Target, the molybdopterin synthase catalytic subunit from Micrococcales: MSEKSSPVPELVEGPEILSHIADTPIDAAPLEDFVLTPANGALVTFRGIVRNHDHGEAVSALEYQAHPEAERFLAEACATVAAETGLRIAAVHRTGPLAIGDTALVAAAAAPHRAEAFAACERLVEIVKQTVPIWKRQHLATGTTEWVGL

Starting binder, a nanobody (VHH): QVKLEESGGGLVQAGGSLRLSCAASERASRINIMAWFRQAPGAEREFVAVIWWKHGITYYADSVKGRFTISRDNAKVTVYLQMNNLKREDTAVYFCAVKREGDNSPGESAYDYWGQGTQVTVSS

Predicted complex (target, then binder):
């Protein structure tokens, strides 16, 4: 475990990334501010939003759960894209109970031009869904519970 | 095609231990998830344990937490299930499963290939 050793905590050195697993609503503005630089003319933000249906079944309650190491894996996902693109990359995933319409994931990338920003953000969301051990548990209107990935 | 070869099942007394193995005919780099499921007579197949292959993190069904341990040997492309303090309720056919690609769901429908199963019988 990292430990606090000064007024300014020791941050992990690496590609320019911002990542977090939050148990409160996500504010996208800090992520967008982080990825933007004067050189970037395009910003793409993806929001993963809780829907009222999954697998054709109505959803009555939802909770996101994360493996204890999920934050490290989210950081690695961001770092992978940052290394591939040379861009600043940010993502925050929310855990705990969520309602329909709540934002579960915010992913952001900015680049000089829109094609690069779209590509980086798409890549980031793909890697997060494929590698980060965060999943959701749904309580269906039928009274059953199932596990669903990102 | 990926082939999964389970072994290590058998008869064991309640309170005893057993170790299951499942070797995959696949490159370790192409595996996302491997998992164990079980099916008791007359019951639906149920999730037991999962390992996310690349990083080795694990997750367990509540019924087996603290008693079962899933692990892997990357070089042999083999997943293990160490089962301790076995109970009669653990009697089932145990299946291993592999997911090569897709999301991180531990649910049954996410798996591409399944083994033939190995019987575990816990006697009183």
């Amino acid at each position: 475990m990292s430990e606090k050793s000064s007024p300014v905590p020791e941050l992990v050195e690496g590609p320019e990334i911002l990542s977090h697993i939050a148990d409160t609503p996500i504010d996208a503005a800090p992520l967008e501010d982080f990825v933007l630089t004067p050189a970037n003319g395009a910003l793409v933000t993806f929001r993963g939003i809780v829907r009222n249906h999954d697998h054709g079944e109505a959803v009555s309650a939802l909770e996101y759960q994360a493996h204890p190491e999920a934050e490290r894996f989210l950081a690695e996902a961001c770092a992978t894209v940052a290394a591939e693109t040379g861009l600043r990359i940010a993502a925050v995933h929310r855990t705990g109970p969520l309602a329909i319409g709540d934002t579960a994931l915010v992913a952001a990338a900015a680049a000089p031009h829109r094609a690069e920003a779209f590509a980086a953000c798409e890549r980031l969301v793909e890697i997060v869904k494929q590698t980060v051990p965060i999943w959701k548990r749904q309580h269906l209107a039928t009274g059953t519970t199932e596990w669903v990935g990102l | 095609q990926v082939k999964l070869e389970e072994s290590g099942g058998g008869l064991v007394q309640a309170g005893g231990s057993l170790r299951l193995s499942c070797a995959a005919s696949e490159r370790a780099s192409r595996i996302n998830i491997m998992a164990w499921f079980r099916q008791a007579p007359g019951a639906e197949r149920e999730f037991v344990a999962v390992i996310w292959w690349k990083h080795g993190i694990t997750y367990y069904a509540d019924s087996v937490k603290g008693r079962f341990t899933i692990s892997r040997d990357n070089a042999k492309v083999t997943v293990y299930l160490q089962m301790n303090n076995l109970k009669r309720e653990d009697t089932a056919v145990y299946f291993c499963a592999v997911k090569r690609e897709g999301d991180n769901s531990p649910g049954e429908s996410a798996y591409d290939y399944w083994g033939q199963g190995t019987q575990v019988t816990v006697s009183s």

The site on the target takes in helix residues F73 and V128 to T131, strand residues I134 to K136 and L140, and loop residues H55, E57, H67, E69, V132, P133 and L150. Numbering runs sequentially along each chain, with no antibody scheme. Every statement about binding comes from a prediction, and the structures too are computed rather than measured.

## Trial 1: N104V and P106D

With N104V and P106D in CDR3, the nanobody is predicted to bind worse than the starting design. One replacement removes a polar amide and the other trades a rigid proline for an acid. Neither design has a reliable placement on the target, so contacts cannot explain the result.

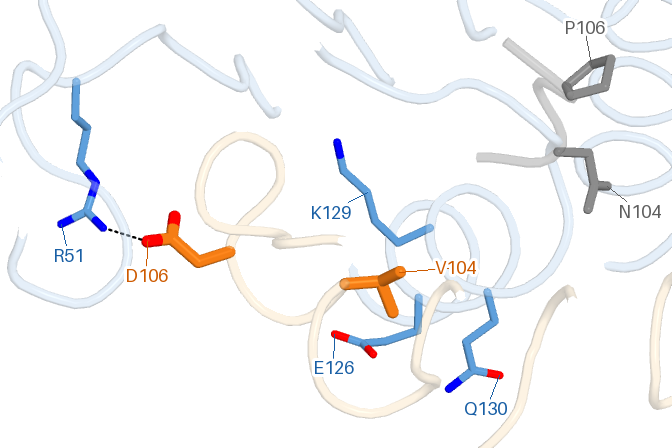
N104V and P106D near target K129 and Q130, with the old binder laid onto the new pose, old side chains gray, new ones orange and target residues blue. Throughout, dashed lines are the polar contacts of just the one model drawn; some don't hold up in repeat predictions, and the text doesn't count them.

## Trial 2: Y59S and S105F

Y59S in CDR2 and S105F in CDR3 reduce predicted binding relative to the start. An aromatic ring leaves one loop and another appears in the second, but the docking remains too uncertain to say which matters.

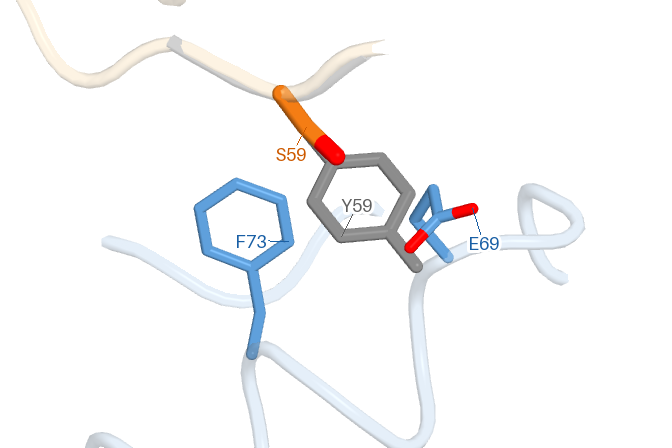
Y59S near target E69 and F73, with the old binder laid onto the new pose.

## Trial 3: I57E and N104V

Pairing I57E in CDR2 with N104V gives a poorer predicted binder than the start, which remains the best design so far. A hydrophobic side chain becomes charged and a polar one becomes hydrophobic, again with no trustworthy contacts to interpret.

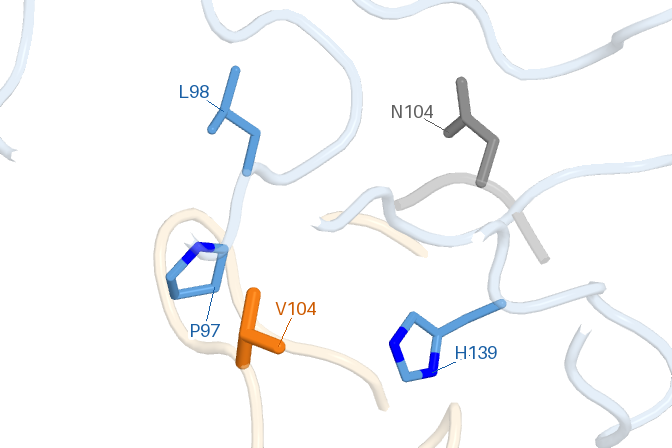
N104V near target P97, L98 and H139, with the old binder overlaid on the new pose.

## Trial 4: S109R and A110D

With S109R and A110D in CDR3, the design is predicted to bind better, and both replacements are carried forward. A credible pose now emerges, in which binder R109 forms a salt bridge with target E146 and binder D110 hydrogen-bonds to target H55. Charged side chains plausibly suit this polar patch better than the small originals, though their separate effects are unknown.

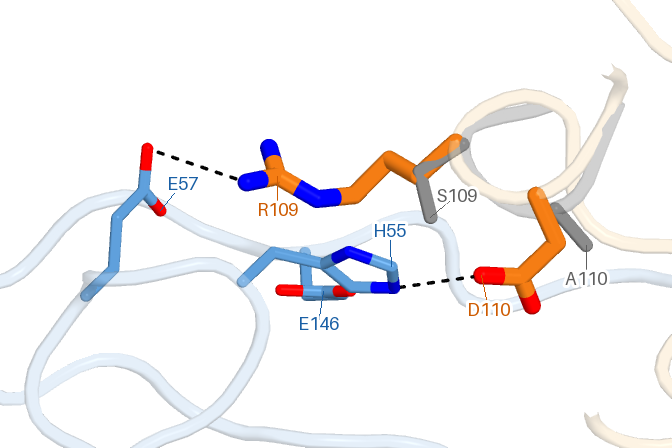
S109R and A110D with target H55, E57 and E146, the old binder overlaid on the new pose.

## Trial 5: W52I and I57F

W52I and I57F, both in CDR2, are expected to make a much weaker binder than the best design so far. Beforehand, binder W52 rests against target H67, P133 and W135, and binder I57 against target H67, F73 and P133. Afterwards there is no dependable pose. Isoleucine probably cannot cover the surface that tryptophan does, and phenylalanine may crowd the space at 57.

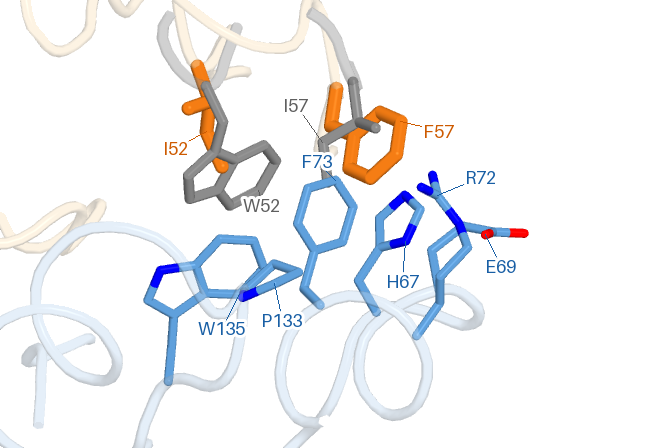
W52I and I57F among target H67, F73, P133 and W135.

## Trial 6: R100H and E101D

After R100H and E101D in CDR3, predicted binding is essentially unchanged, and neither is kept. Neither position holds a lasting contact before or after. Elsewhere, binder S105 gains contact with target V148, while binder F47 and P106 leave target L150 and binder N104 loses a backbone hydrogen bond to target K129.

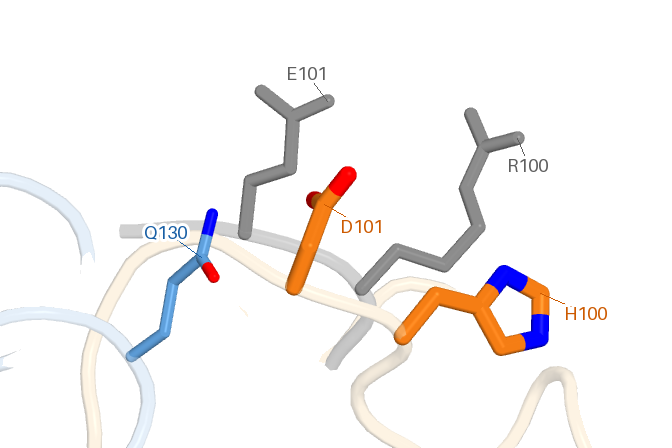
R100H and E101D with target Q130.

## Trial 7: P106V and G107V

The CDR3 replacements P106V and G107V sharply reduce predicted binding. In the best design so far, binder P106 lies against target W135 and L150, while G107 has no stable partner. The variant cannot be placed reliably. Proline and glycine favor unusual backbone shapes, so two branched valines may distort the loop.

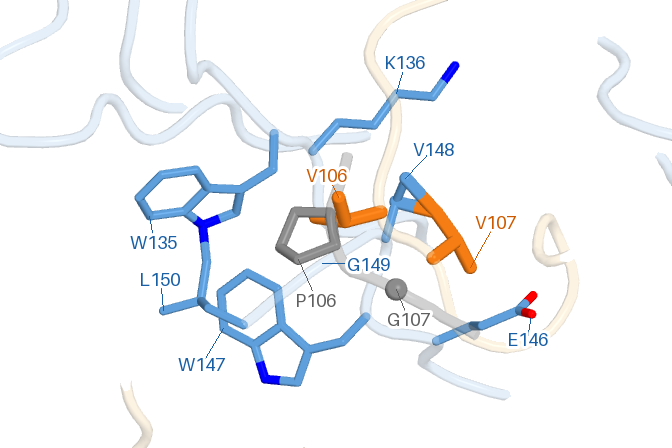
P106V and G107V near target W135 and L150.

## Trial 8: I33L and S105N

With I33L in CDR1 and S105N in CDR3, the nanobody is predicted to bind more tightly and becomes the best design so far. Binder S105 touches only target W135, whereas the longer N105 also reaches V148 and G149. Binder N104 rearranges its hydrogen bonds to the target backbone, and binder F47 leaves target L150. The wider reach of N105 may help, but L33, which like I33 has no lasting target contact, could act indirectly.

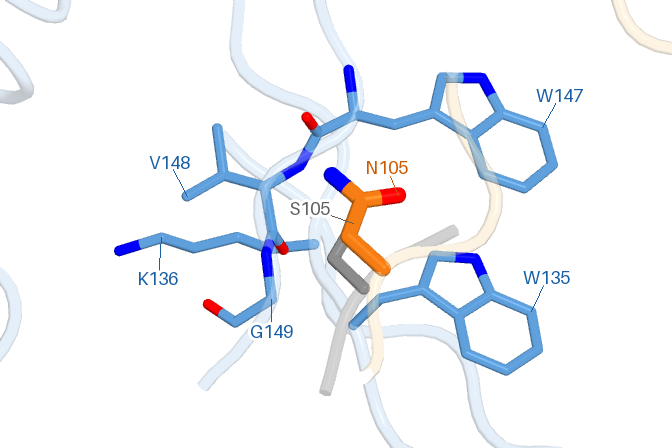
S105N beside target W135, V148 and G149.

## Trial 9: I57N and D110M

I57N in CDR2 and D110M in CDR3 yield a far poorer predicted binder. Before the change, binder I57 sits against target H67, F73 and P133, and binder D110 only grazes target H55. After it, the pose is unreliable. A polar amide is probably a poor match for that cluster of rings, although the loss of the acid at 110 may contribute.

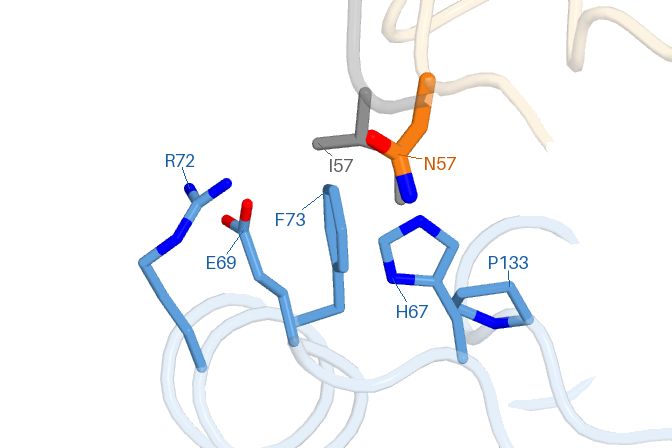
I57N facing target H67, F73 and P133.

## Trial 10: Y59R and N105S

Combining Y59R in CDR2 with the reversal N105S gives a design predicted to bind far worse. Binder Y59 had lain against target H67 and W135, and binder N105 against target W135, V148 and G149, but no convincing pose survives. Serine at 105 supports a pose in trial 4, so suspicion falls mainly on exchanging the flat tyrosine ring for a flexible, charged chain.

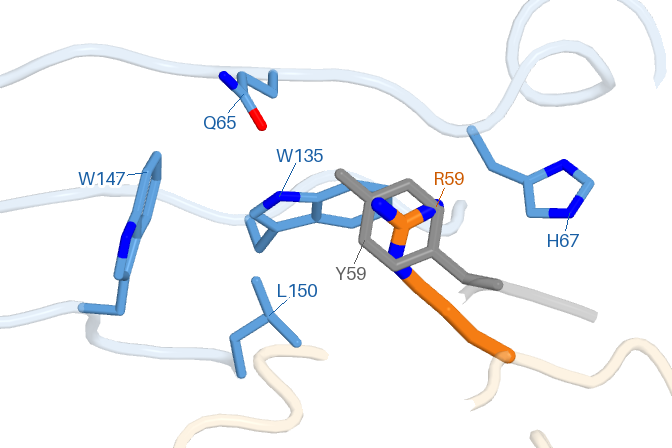
Y59R beside target H67 and W135.

## Trial 11: N105D and R109K

N105D and R109K in CDR3 leave predicted binding about level and are not adopted. Binder D105 keeps target W135 but loses V148 and G149. Binder K109 still touches target H55, without arginine's hydrogen bond to it or the salt bridge to target E146. Binder N104 meanwhile reshuffles its bonds along target K129 to T131. The salt bridge appears dispensable here.

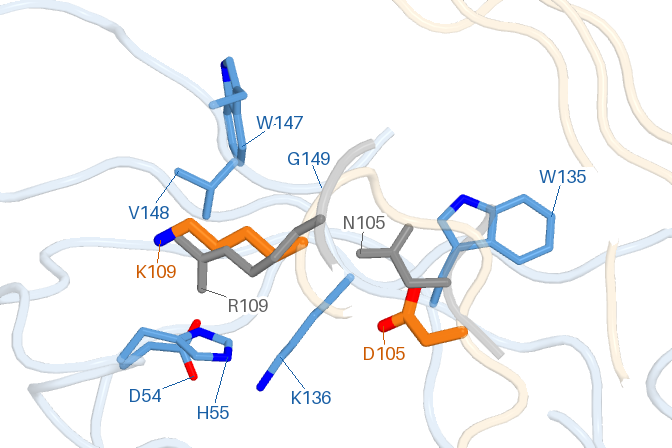
N105D and R109K with target H55, W135 and V148.

## Trial 12: T58N and N104K

With T58N in CDR2 and N104K in CDR3, the design is predicted to bind far more weakly. In the best design so far, binder T58 makes a backbone hydrogen bond to target H67, and binder N104 bonds to the backbone of target K129, Q130 and V132 while nestling against T131 to P133. The variant has no reliable placement. A short amide can both donate and accept hydrogen bonds, a role the long, charged lysine probably cannot fill, though T58N may share the blame.

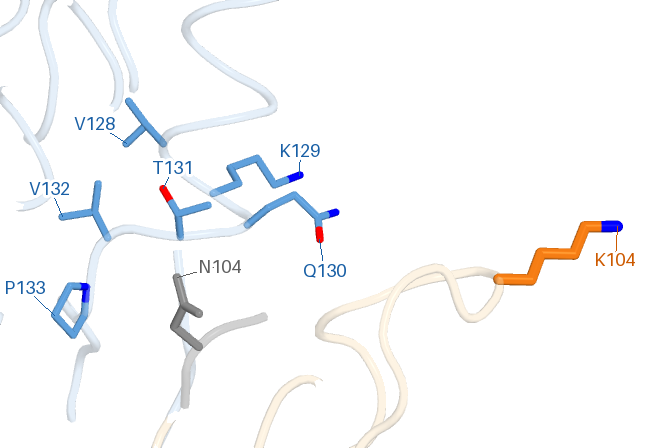
N104K near target V128 to P133, with the variant laid onto the earlier design's pose.

## Trial 13: P106V and R109L

Predicted binding stays about the same with P106V and R109L in CDR3, and the pair is set aside. Binder V106 gives up proline's contact with target W135 and just brushes L150, while binder L109 loses target H55 and E146. The pose shifts, bringing binder F47 and Y59 onto target L150, which may offset these losses and others at binder I57 and N104. Since P106V is tolerated here, G107V becomes the likelier problem in trial 7.

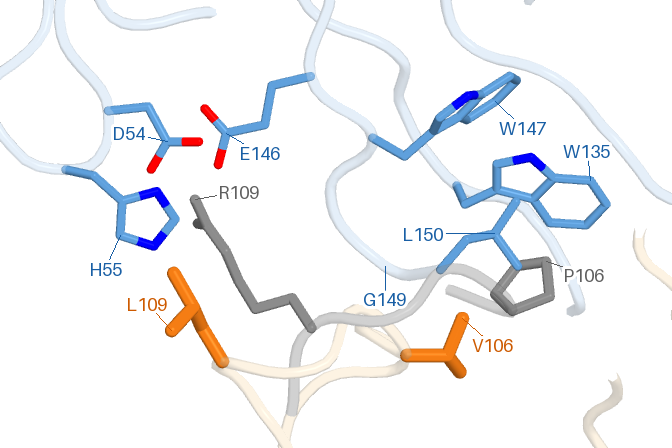
P106V and R109L with target H55, W135, E146 and L150.

## Trial 14: N104Y and R109Q

The design carrying N104Y and R109Q in CDR3 is expected to be a weaker binder. Binder Y104 leans on target Q130 and T131 but makes none of asparagine's hydrogen bonds to the backbone. Binder Q109 loses the salt bridge to target E146 and scarcely reaches target H55. Other replacements at 109 are tolerated, so the lost bonds at 104 are the more probable cause.

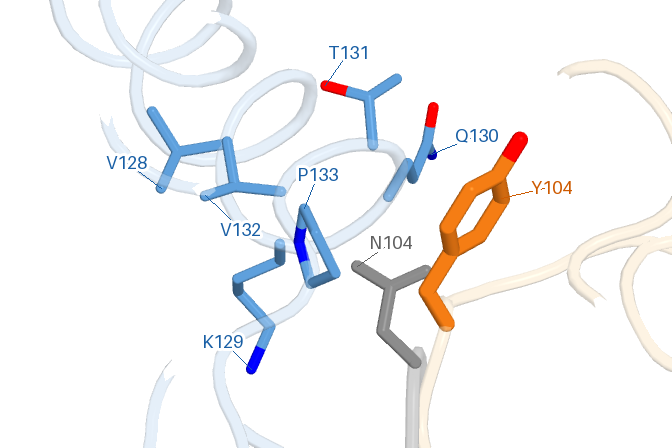
N104Y against target V128 to P133.

## Trial 15: N32Q and P106F

N32Q in CDR1 and P106F in CDR3 improve predicted binding, and both are kept. Where binder N32 only skims target Q130, glutamine, one carbon longer, hydrogen-bonds to its backbone. Binder F106 retains proline's contact with target W135 and offers it an aromatic face. Binder N105 gains a bond to the backbone of target K136, while binder N104 loses packing against target T131 and V132. Either replacement could account for the gain.

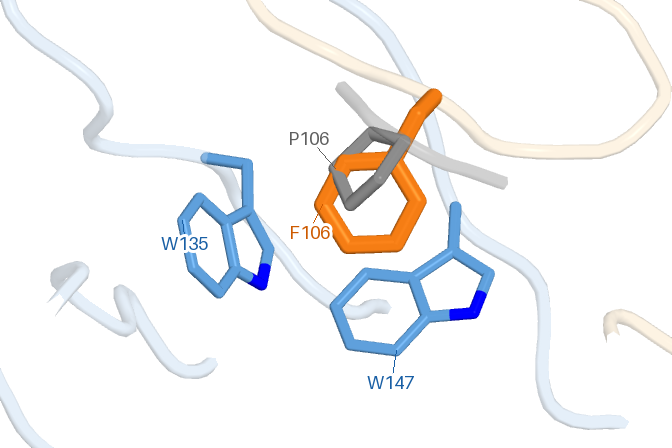
P106F beside target W135 and W147.

## Trial 16: K54I and E101K

K54I in CDR2 and E101K in CDR3 produce a better predicted binder, which becomes the best design so far. Binder K54 has no lasting contact, but I54 settles against target T131, probably suiting threonine's methyl group. The binder's own H55 gains a hydrogen bond to the backbone of T131, and binder N104 loses contact with target P133. Position 101 still has no steady partner, though its charge reversal could matter.

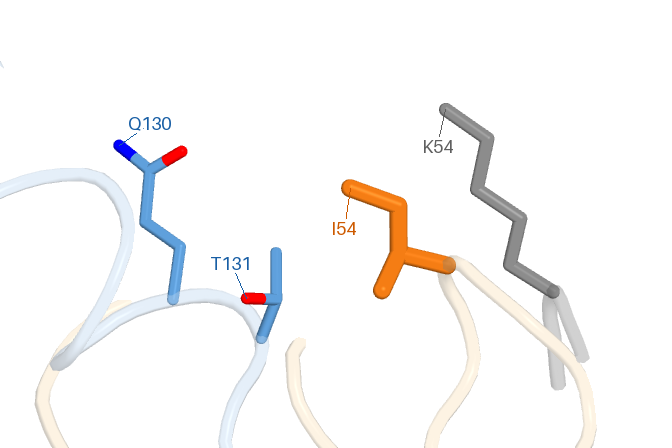
K54I next to target Q130 and T131.

## Trial 17: R30K and D112S

With R30K in CDR1 and D112S in CDR3, predicted binding is greatly reduced. Neither original residue engages the target consistently, nor does K30, and binder S112 only brushes target L150. Yet the pose shifts: binder V50 and W52 meet L150, while binder N104 and N105 lose their bonds to the backbone of target K129, V132 and K136. Direct contacts do not explain the shift, so one of the original residues may help shape the binder's loops.

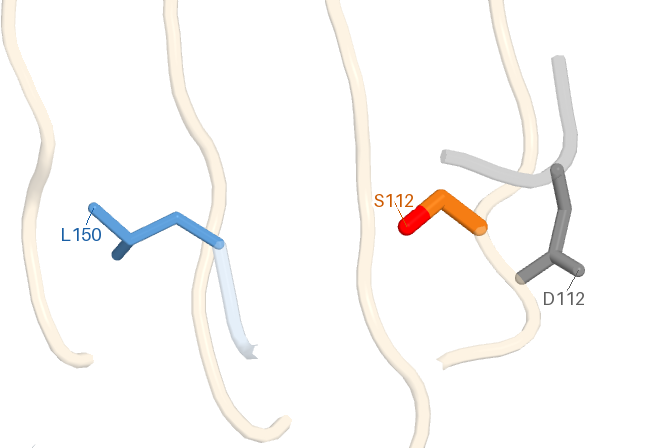
D112S near target L150.

## The final design

The best design overall comes from trial 16 and carries N32Q, I33L, K54I, E101K, S105N, P106F, S109R and A110D. It is predicted to bind far better than the start, with moderate confidence in the modelled interface.

Final sequence: QVKLEESGGGLVQAGGSLRLSCAASERASRIQLMAWFRQAPGAEREFVAVIWWIHGITYYADSVKGRFTISRDNAKVTVYLQMNNLKREDTAVYFCAVKRKGDNNFGERDYDYWGQGTQVTVSS

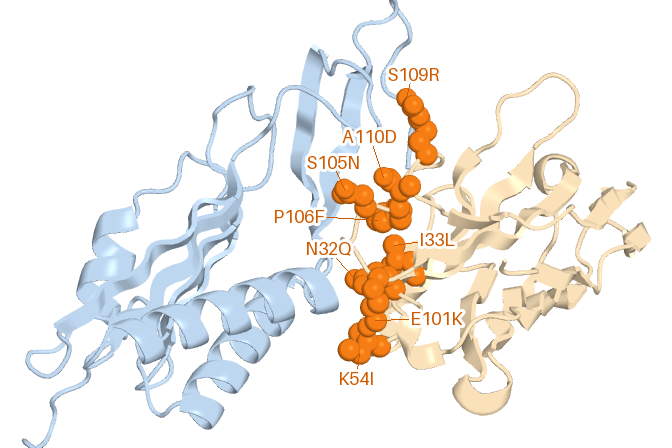
The whole final complex, with the target pale blue, the binder pale orange and side chains that differ from the start as orange spheres.

## What this target wants

The predictions favor aromatic and hydrophobic side chains over target H67, F73, P133 and W135, supplied by binder W52, I57 and Y59. Binder F106 covers target W135 and L150, framework F47 also meets L150, and binder I54 and H55 lie against target T131.

They also favor amides that reach exposed target backbone: binder Q32 to target K129 and Q130, N104 to target K129 and V132, and N105 to target K136. Binder R109 ends with a backbone hydrogen bond to target H55 and a salt bridge to target E57, but this position appears more forgiving.

The changes to avoid, each inferred from paired replacements, are removing the rings at binder 52 and 59, making 57 polar or bulkier, and replacing N104. Binder G107, R30 and D112 are also best left alone, since designs that alter them are predicted to bind far worse even though these residues make no lasting contact with the target.